# Mutating a nanobody against a GyrI-like domain

The target was a GyrI-like small molecule binding domain-containing protein from Methanobacterium.

Target sequence: MSIEIGNRVFDGPHLLKDWDPLNFPSIYAILMKPDPKNEPESYQLLYICESSEFSELESGLDHPQYEYWFKEAGFKSNVYIGAHVMPNSTFEDRKLLKNALISMYEPVCNSQSNAP

Starting nanobody, numbered sequentially along the chain: QVQLQESGGGLVQAGGSLRLSCAASGGTFSRYNMGWFRQAPGKEREFVAASESRGGRTYYADSVRGRFTISRDNAKNTVYLEMNSLKPEDTAVYYCAAVPPNFLVIRSASAYDFWGQGTQVTVSS

Here is the predicted structure of the unmutated complex.
């Protein structure tokens, strides 16, 4: 299954709690469902990052920003992740796409108090 | 805060056409996803159409697909709903709505933060 963000295809969304970090250069999108019972196909974008932020993590729940994602989502099984794999990309390639997507969508957790 | 005002409603014969406008003020219009909803007497408010702020995507309820067209003009801070081949069941109050850009699928009224006051569309047989 896939979702399109910024005219790019992202694999998922997958529940973050059930997702293992990939071993490929990627852009990740963190999402939640604003109304998961009545509107299960509606997503809100919380955070955009490139894959090095998940290096050395055993679980996506170990990400330093997880507490902010959880606060927005309300509960653990409402935090999702999508992945856009970018084989052979450099960090600078991924940073450029990341920044473009952040500018386009203004994800709430990219702009919170400790704006990365 | 964005403020929204609909216009262009009225009485039209079945098979006719109308163009609704929704003017936005008090915010940066180009950053908002925009939607149209409608509510007939005795029914719940239902999704009609939506336009993403960026990327150019549009979404339509099945009941209006092929007959209605949503468009936007960021220079005029306005979103439009062009309604063709109107039917009596399209009779409703039509509402314009806005939500920040980070909402990806925008078919639900519960996703929208800002609402206009509505404009009446009446389609006579």

All structures and outcomes here came from computation, and none was measured in the laboratory.

## Round 1: P101F/N102Y/L104D

We began in the nanobody's CDR3 with P101F/N102Y/L104D, which came out behind the starting design in the prediction. Originally, P101 rested against target Y105 and E106, N102 hydrogen-bonded to the target backbone, and L104 nestled among target I5, L31, L45 and Y105. The variant could not be placed reliably. A charge in that greasy patch was probably costly, though the new rings could also have crowded the interface.

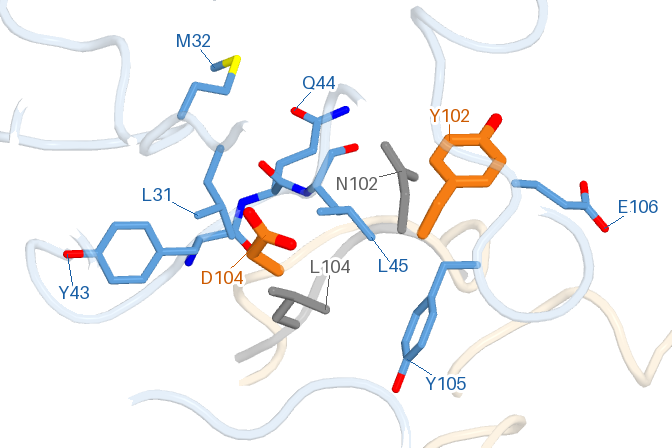
N102Y and L104D overlaid on the earlier pose near target L31, L45 and Y105, with old side chains gray, new ones orange and target residues blue. In every panel, a dashed line is a polar contact in that particular model; some don't hold up in repeat predictions, and the text doesn't count them.

## Round 2: R31K/R57I/F103W

R31K/R57I/F103W was predicted to diminish binding. R31 in CDR1 had formed a salt bridge with target E106, R57 in CDR2 another with target E4, and F103 in CDR3 had lain against target P34 and Q44. Lysine kept the charge with less reach, isoleucine removed it, and tryptophan added bulk. With no dependable pose, we could not separate these effects.

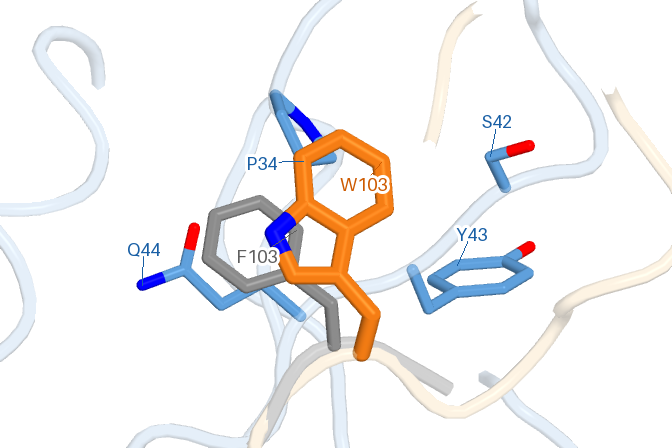
F103W beside target P34 and Q44.

## Round 3: P101N/N102G/S110A

With P101N/N102G/S110A, all in CDR3, computed binding went down. S110 had only grazed target D35 and E39, so the other mutations were likelier causes. Losing proline and gaining glycine may have loosened the stretch that met target L45 and Y105, and the model settled on no clear arrangement.

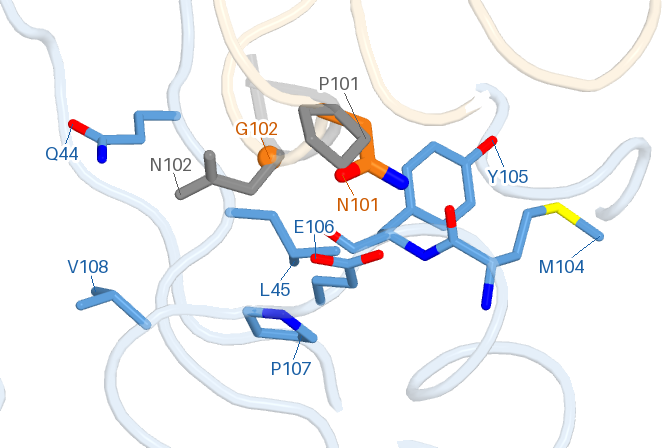
N102G and P101N overlaid on the earlier pose near target Q44, L45, Y105 and E106.

## Round 4: R54K/N102L/F103Y

The R54K/N102L/F103Y variant was less likely to bind, by the model. In CDR2, R54 had hydrogen-bonded to the backbone of target S103 and M104 while pairing with target E106, a combination that lysine would struggle to match. Leucine at 102 resembled asparagine in size but offered no side-chain hydrogen bonds, and tyrosine added a hydroxyl to the ring at 103. The complex was too uncertain to say which mattered.

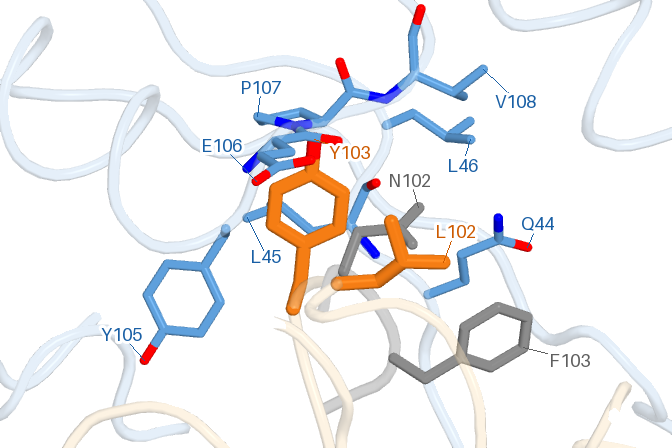
N102L and F103Y overlaid on the earlier pose near target Q44, L45 and Y105.

## Round 5: L104I/R107S

L104I/R107S fell behind in the prediction. In CDR3, R107 had made no lasting target contact, whereas L104 both filled the hydrophobic patch and bonded through its backbone to target Y43. Isoleucine is just as greasy but branches closer to the backbone. The lack of a convincing pose may therefore have reflected shape, although an indirect effect of R107S remained possible.

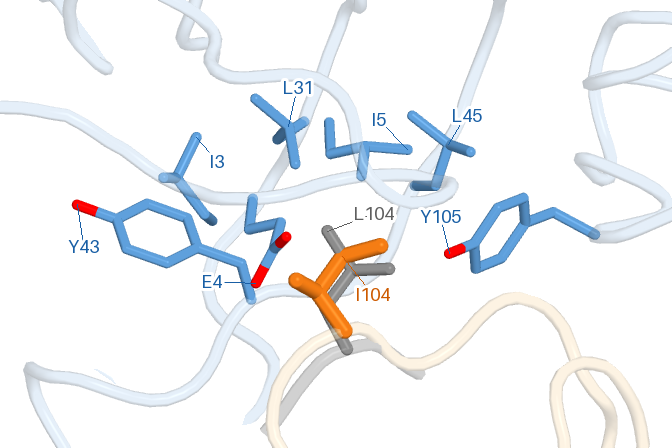
L104I among target I5, L31, Y43, L45 and Y105.

## Round 6: N102K

N102K alone lowered computed binding. The nanobody's asparagine had sat against target Q44 and L45, with backbone-to-backbone hydrogen bonds to L45 and Y105 and a side-chain bond to the L45 backbone. With lysine, the model found no trustworthy placement. Here we could assign the loss to one position, and infer that the short amide fitted the target backbone in a way a long, charged chain could not.

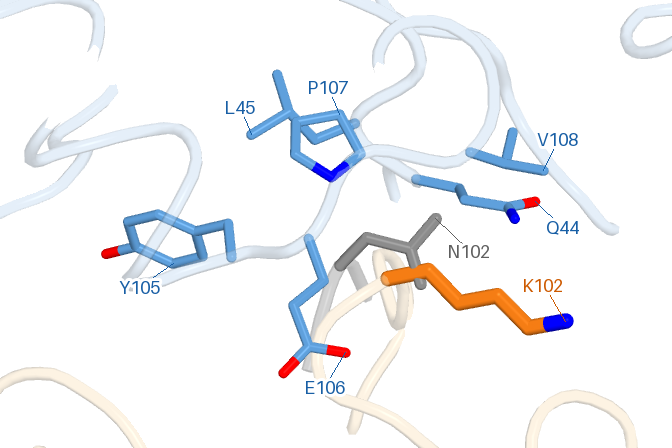
N102K overlaid on the earlier pose near target Q44, L45 and Y105.

## Round 7: E52D/L104F/I106V

The model rated E52D/L104F/I106V less likely to bind. Neither E52 in CDR2 nor I106 in CDR3 had touched the target consistently, so suspicion fell on position 104. A rigid ring may not have fitted where leucine lay among target I5, L31 and L45, but the binding mode was left unresolved.

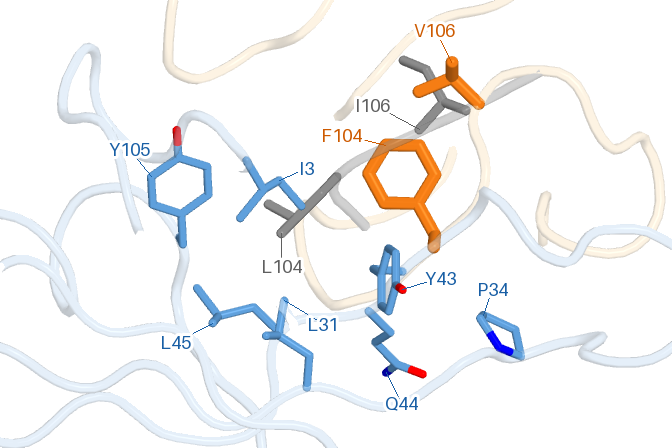
L104F and I106V overlaid on the earlier pose near target L31, Y43, L45 and Y105.

## Round 8: P101V

P101V came out ahead in the prediction and became the best design so far. Valine kept proline's contact with target Y105 but gave up the one with E106, which the nanobody's R54 now leaned against. Further along CDR3, S110 gained a hydrogen bond to target E39, while S108 stopped packing against it. Perhaps valine preserved a compact hydrophobic contact while letting the loop settle differently.

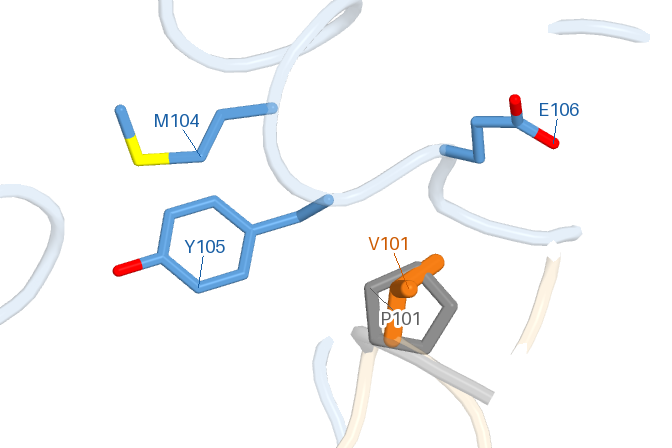
P101V beside target M104, Y105 and E106.

## Round 9: R31S/V101P/R107P

Computed binding dropped sharply with R31S/V101P/R107P, and no credible pose remained. Serine could not maintain R31's salt bridge to target E106, and restoring proline at 101 undid the previous gain. Proline at 107 replaced a residue without steady target contacts, but might have distorted CDR3. We kept the P101V design.

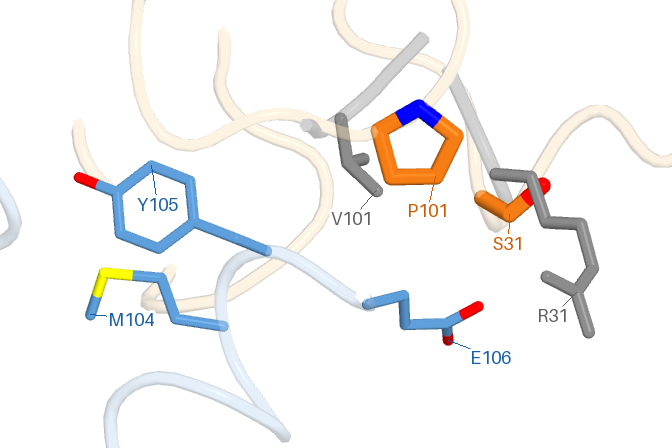
V101P and R31S overlaid on the earlier pose near target M104, Y105 and E106.

## Round 10: R57M/S110L

R57M/S110L was predicted to diminish binding relative to the best design so far. In that design, R57 hydrogen-bonded to target N7, and S110 to target E39. Methionine made no persistent contact, while leucine still touched E39 but lost the hydrogen bond. Trading polar partners for greasy ones plausibly explained the decline, though either mutation could have dominated.

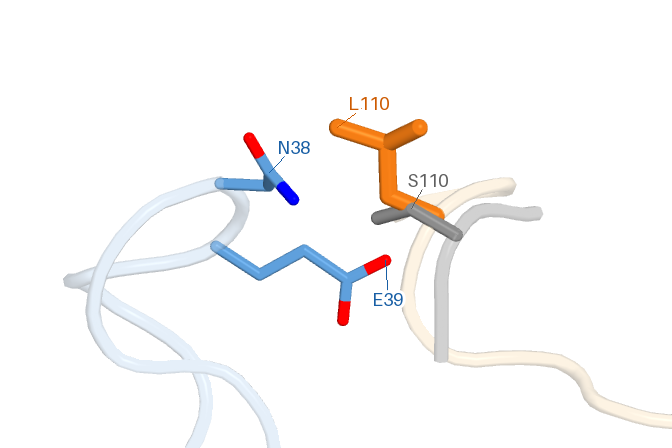
S110L near target N38 and E39.

## Round 11: L104R/S110G

L104R/S110G came out far behind in the prediction. Arginine brought a charge to the position that had packed against target I5, L31 and Y105, and glycine removed the hydroxyl that had bonded to target E39. The model could not position this nanobody with any certainty. Like aspartate earlier, arginine seemed poorly matched to a hydrophobic patch.

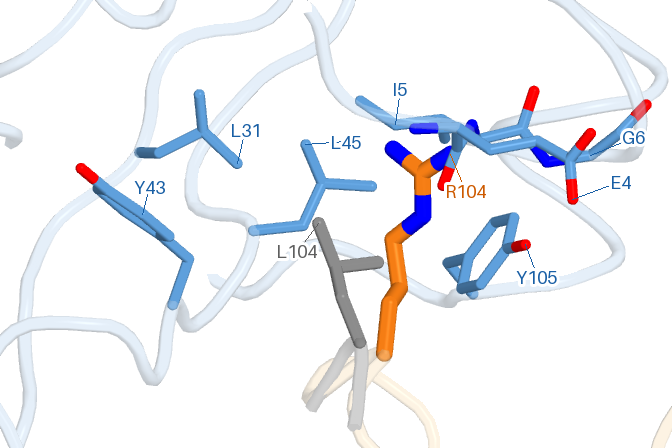
L104R overlaid on the earlier pose near target I5, L31 and Y105.

## Round 12: N102F/S110H

By the model, N102F/S110H was much less likely to bind, and it had no well-defined pose. Phenylalanine could not reproduce the asparagine side chain's bond to the backbone of target L45, and histidine put a ring where a small serine had met target E39. Every replacement of N102 had now accompanied a predicted loss, whether small, greasy, aromatic or charged.

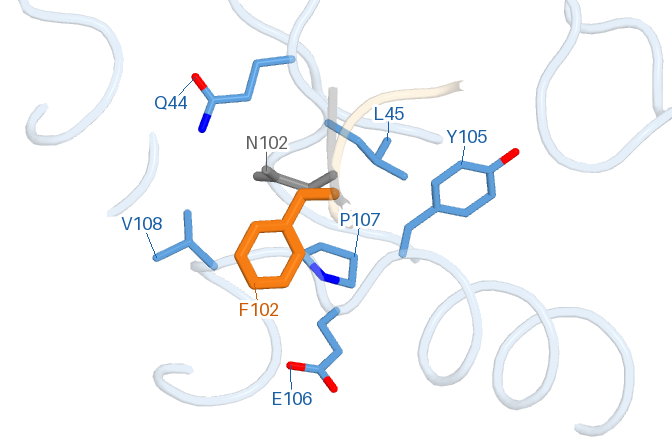
N102F overlaid on the earlier pose near target Q44, L45 and Y105.

## Round 13: R107T/Y112F

R107T/Y112F was predicted to boost binding, so both mutations joined P101V in the best design so far. Neither CDR3 position held a steady target contact before or after, although the nanobody's L104 newly reached target I3. A shift in loop shape was conceivable, but the contacts did not really explain the gain.

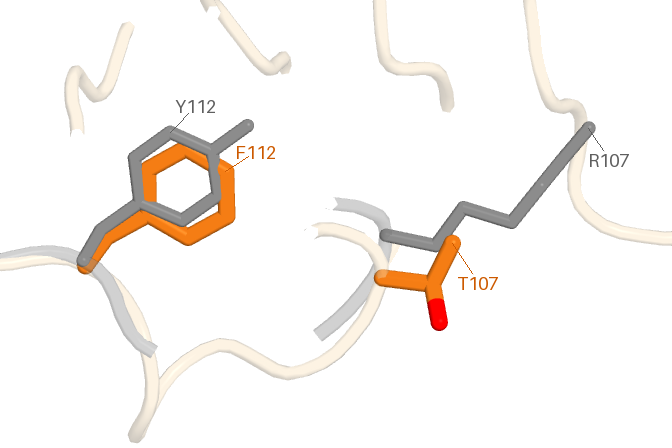
R107T and Y112F, with no target residue close enough to be drawn.

## Round 14: F103Y/V105D/A111L

Computed binding rose substantially with F103Y/V105D/A111L, and we carried all three CDR3 mutations forward. Tyrosine retained the ring's contacts with target P34 and Q44. The nanobody's V105 had only brushed target E41, whereas aspartate lay against target S42 and hydrogen-bonded to it, despite the nearby negative charge of target E39. Leucine at 111 reached target P34 and E39, where alanine had made no regular contact.

Elsewhere, the nanobody's N102, L104 and S108 gained packing against target L45, Y43 and E39 respectively, while S110 lost its packing on E39. The added hydrogen bond and broader coverage probably helped, but no mutation could be credited alone. F103Y had also appeared in round 4, so that loss may have come from its companions.

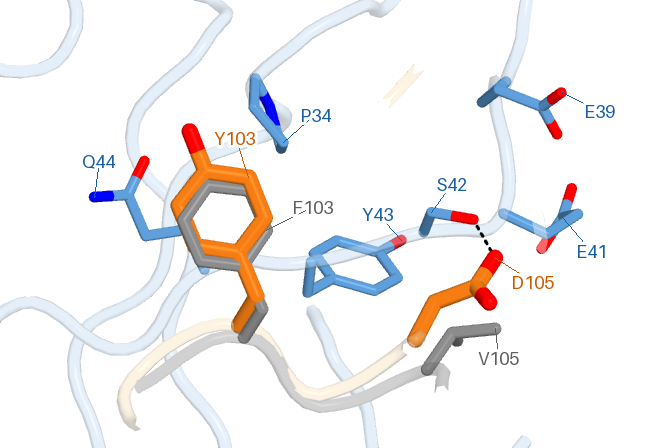
F103Y and V105D near target P34, E39, S42 and Q44.

## Round 15: S108T

S108T left computed binding about the same. Threonine rested against target E39 as serine had, and the nanobody's D105 no longer sat close to that like charge. This CDR3 position apparently tolerated an extra methyl group without a clear benefit, so serine stayed.

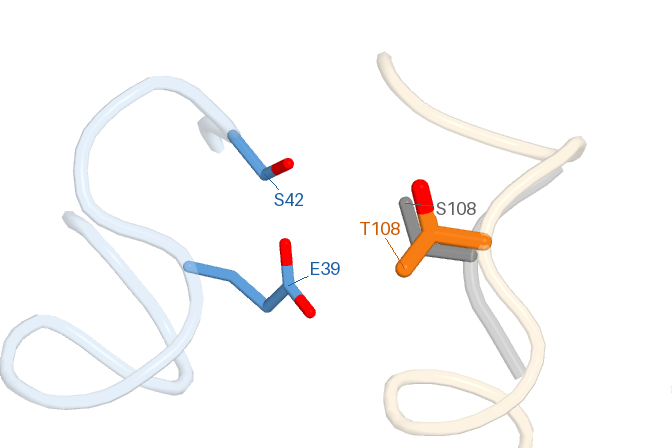
S108T beside target E39 and S42.

## The resulting design and the target's preferences

The overall best design came from round 14 and carried P101V/F103Y/V105D/R107T/A111L/Y112F. It came out far ahead of the start in the prediction, with a confidently modelled interface.

Final sequence: QVQLQESGGGLVQAGGSLRLSCAASGGTFSRYNMGWFRQAPGKEREFVAASESRGGRTYYADSVRGRFTISRDNAKNTVYLEMNSLKPEDTAVYYCAAVPVNYLDITSASLFDFWGQGTQVTVSS

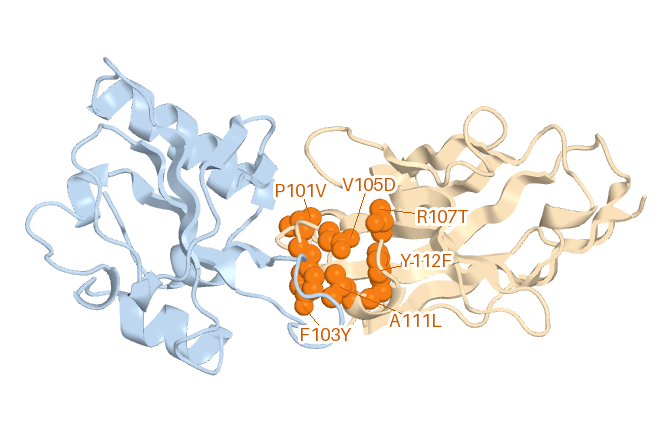
The whole final complex, with the target pale blue, the nanobody pale orange and side chains that differ from the start as orange spheres.

So what did this target want? The predictions favored a CDR3 that hydrogen-bonded to the target backbone at Y43 and L45. Its core was asparagine at 102, whose amide met the L45 backbone, and leucine at 104, against target I5, Y43 and Y105. Valine at 101 suited target Y105, and an aromatic ring at 103 covered target P34 and Q44.

Around that core, the model favored nanobody arginines at 31 and 54 for target E106, and at 57 for target E4 and N7. It also favored aspartate at 105 for target S42, small hydroxyl-bearing residues at 108 and 110 for target E39, and leucine at 111 for target P34 and E39, though these preferences came mostly from combined mutations.

The predictions argued against replacing N102, putting a charge or a different hydrophobic shape at 104, or giving up the polar contacts of those arginines and S110. Of these cautions, only the one at 102 was supported by a mutation tested alone.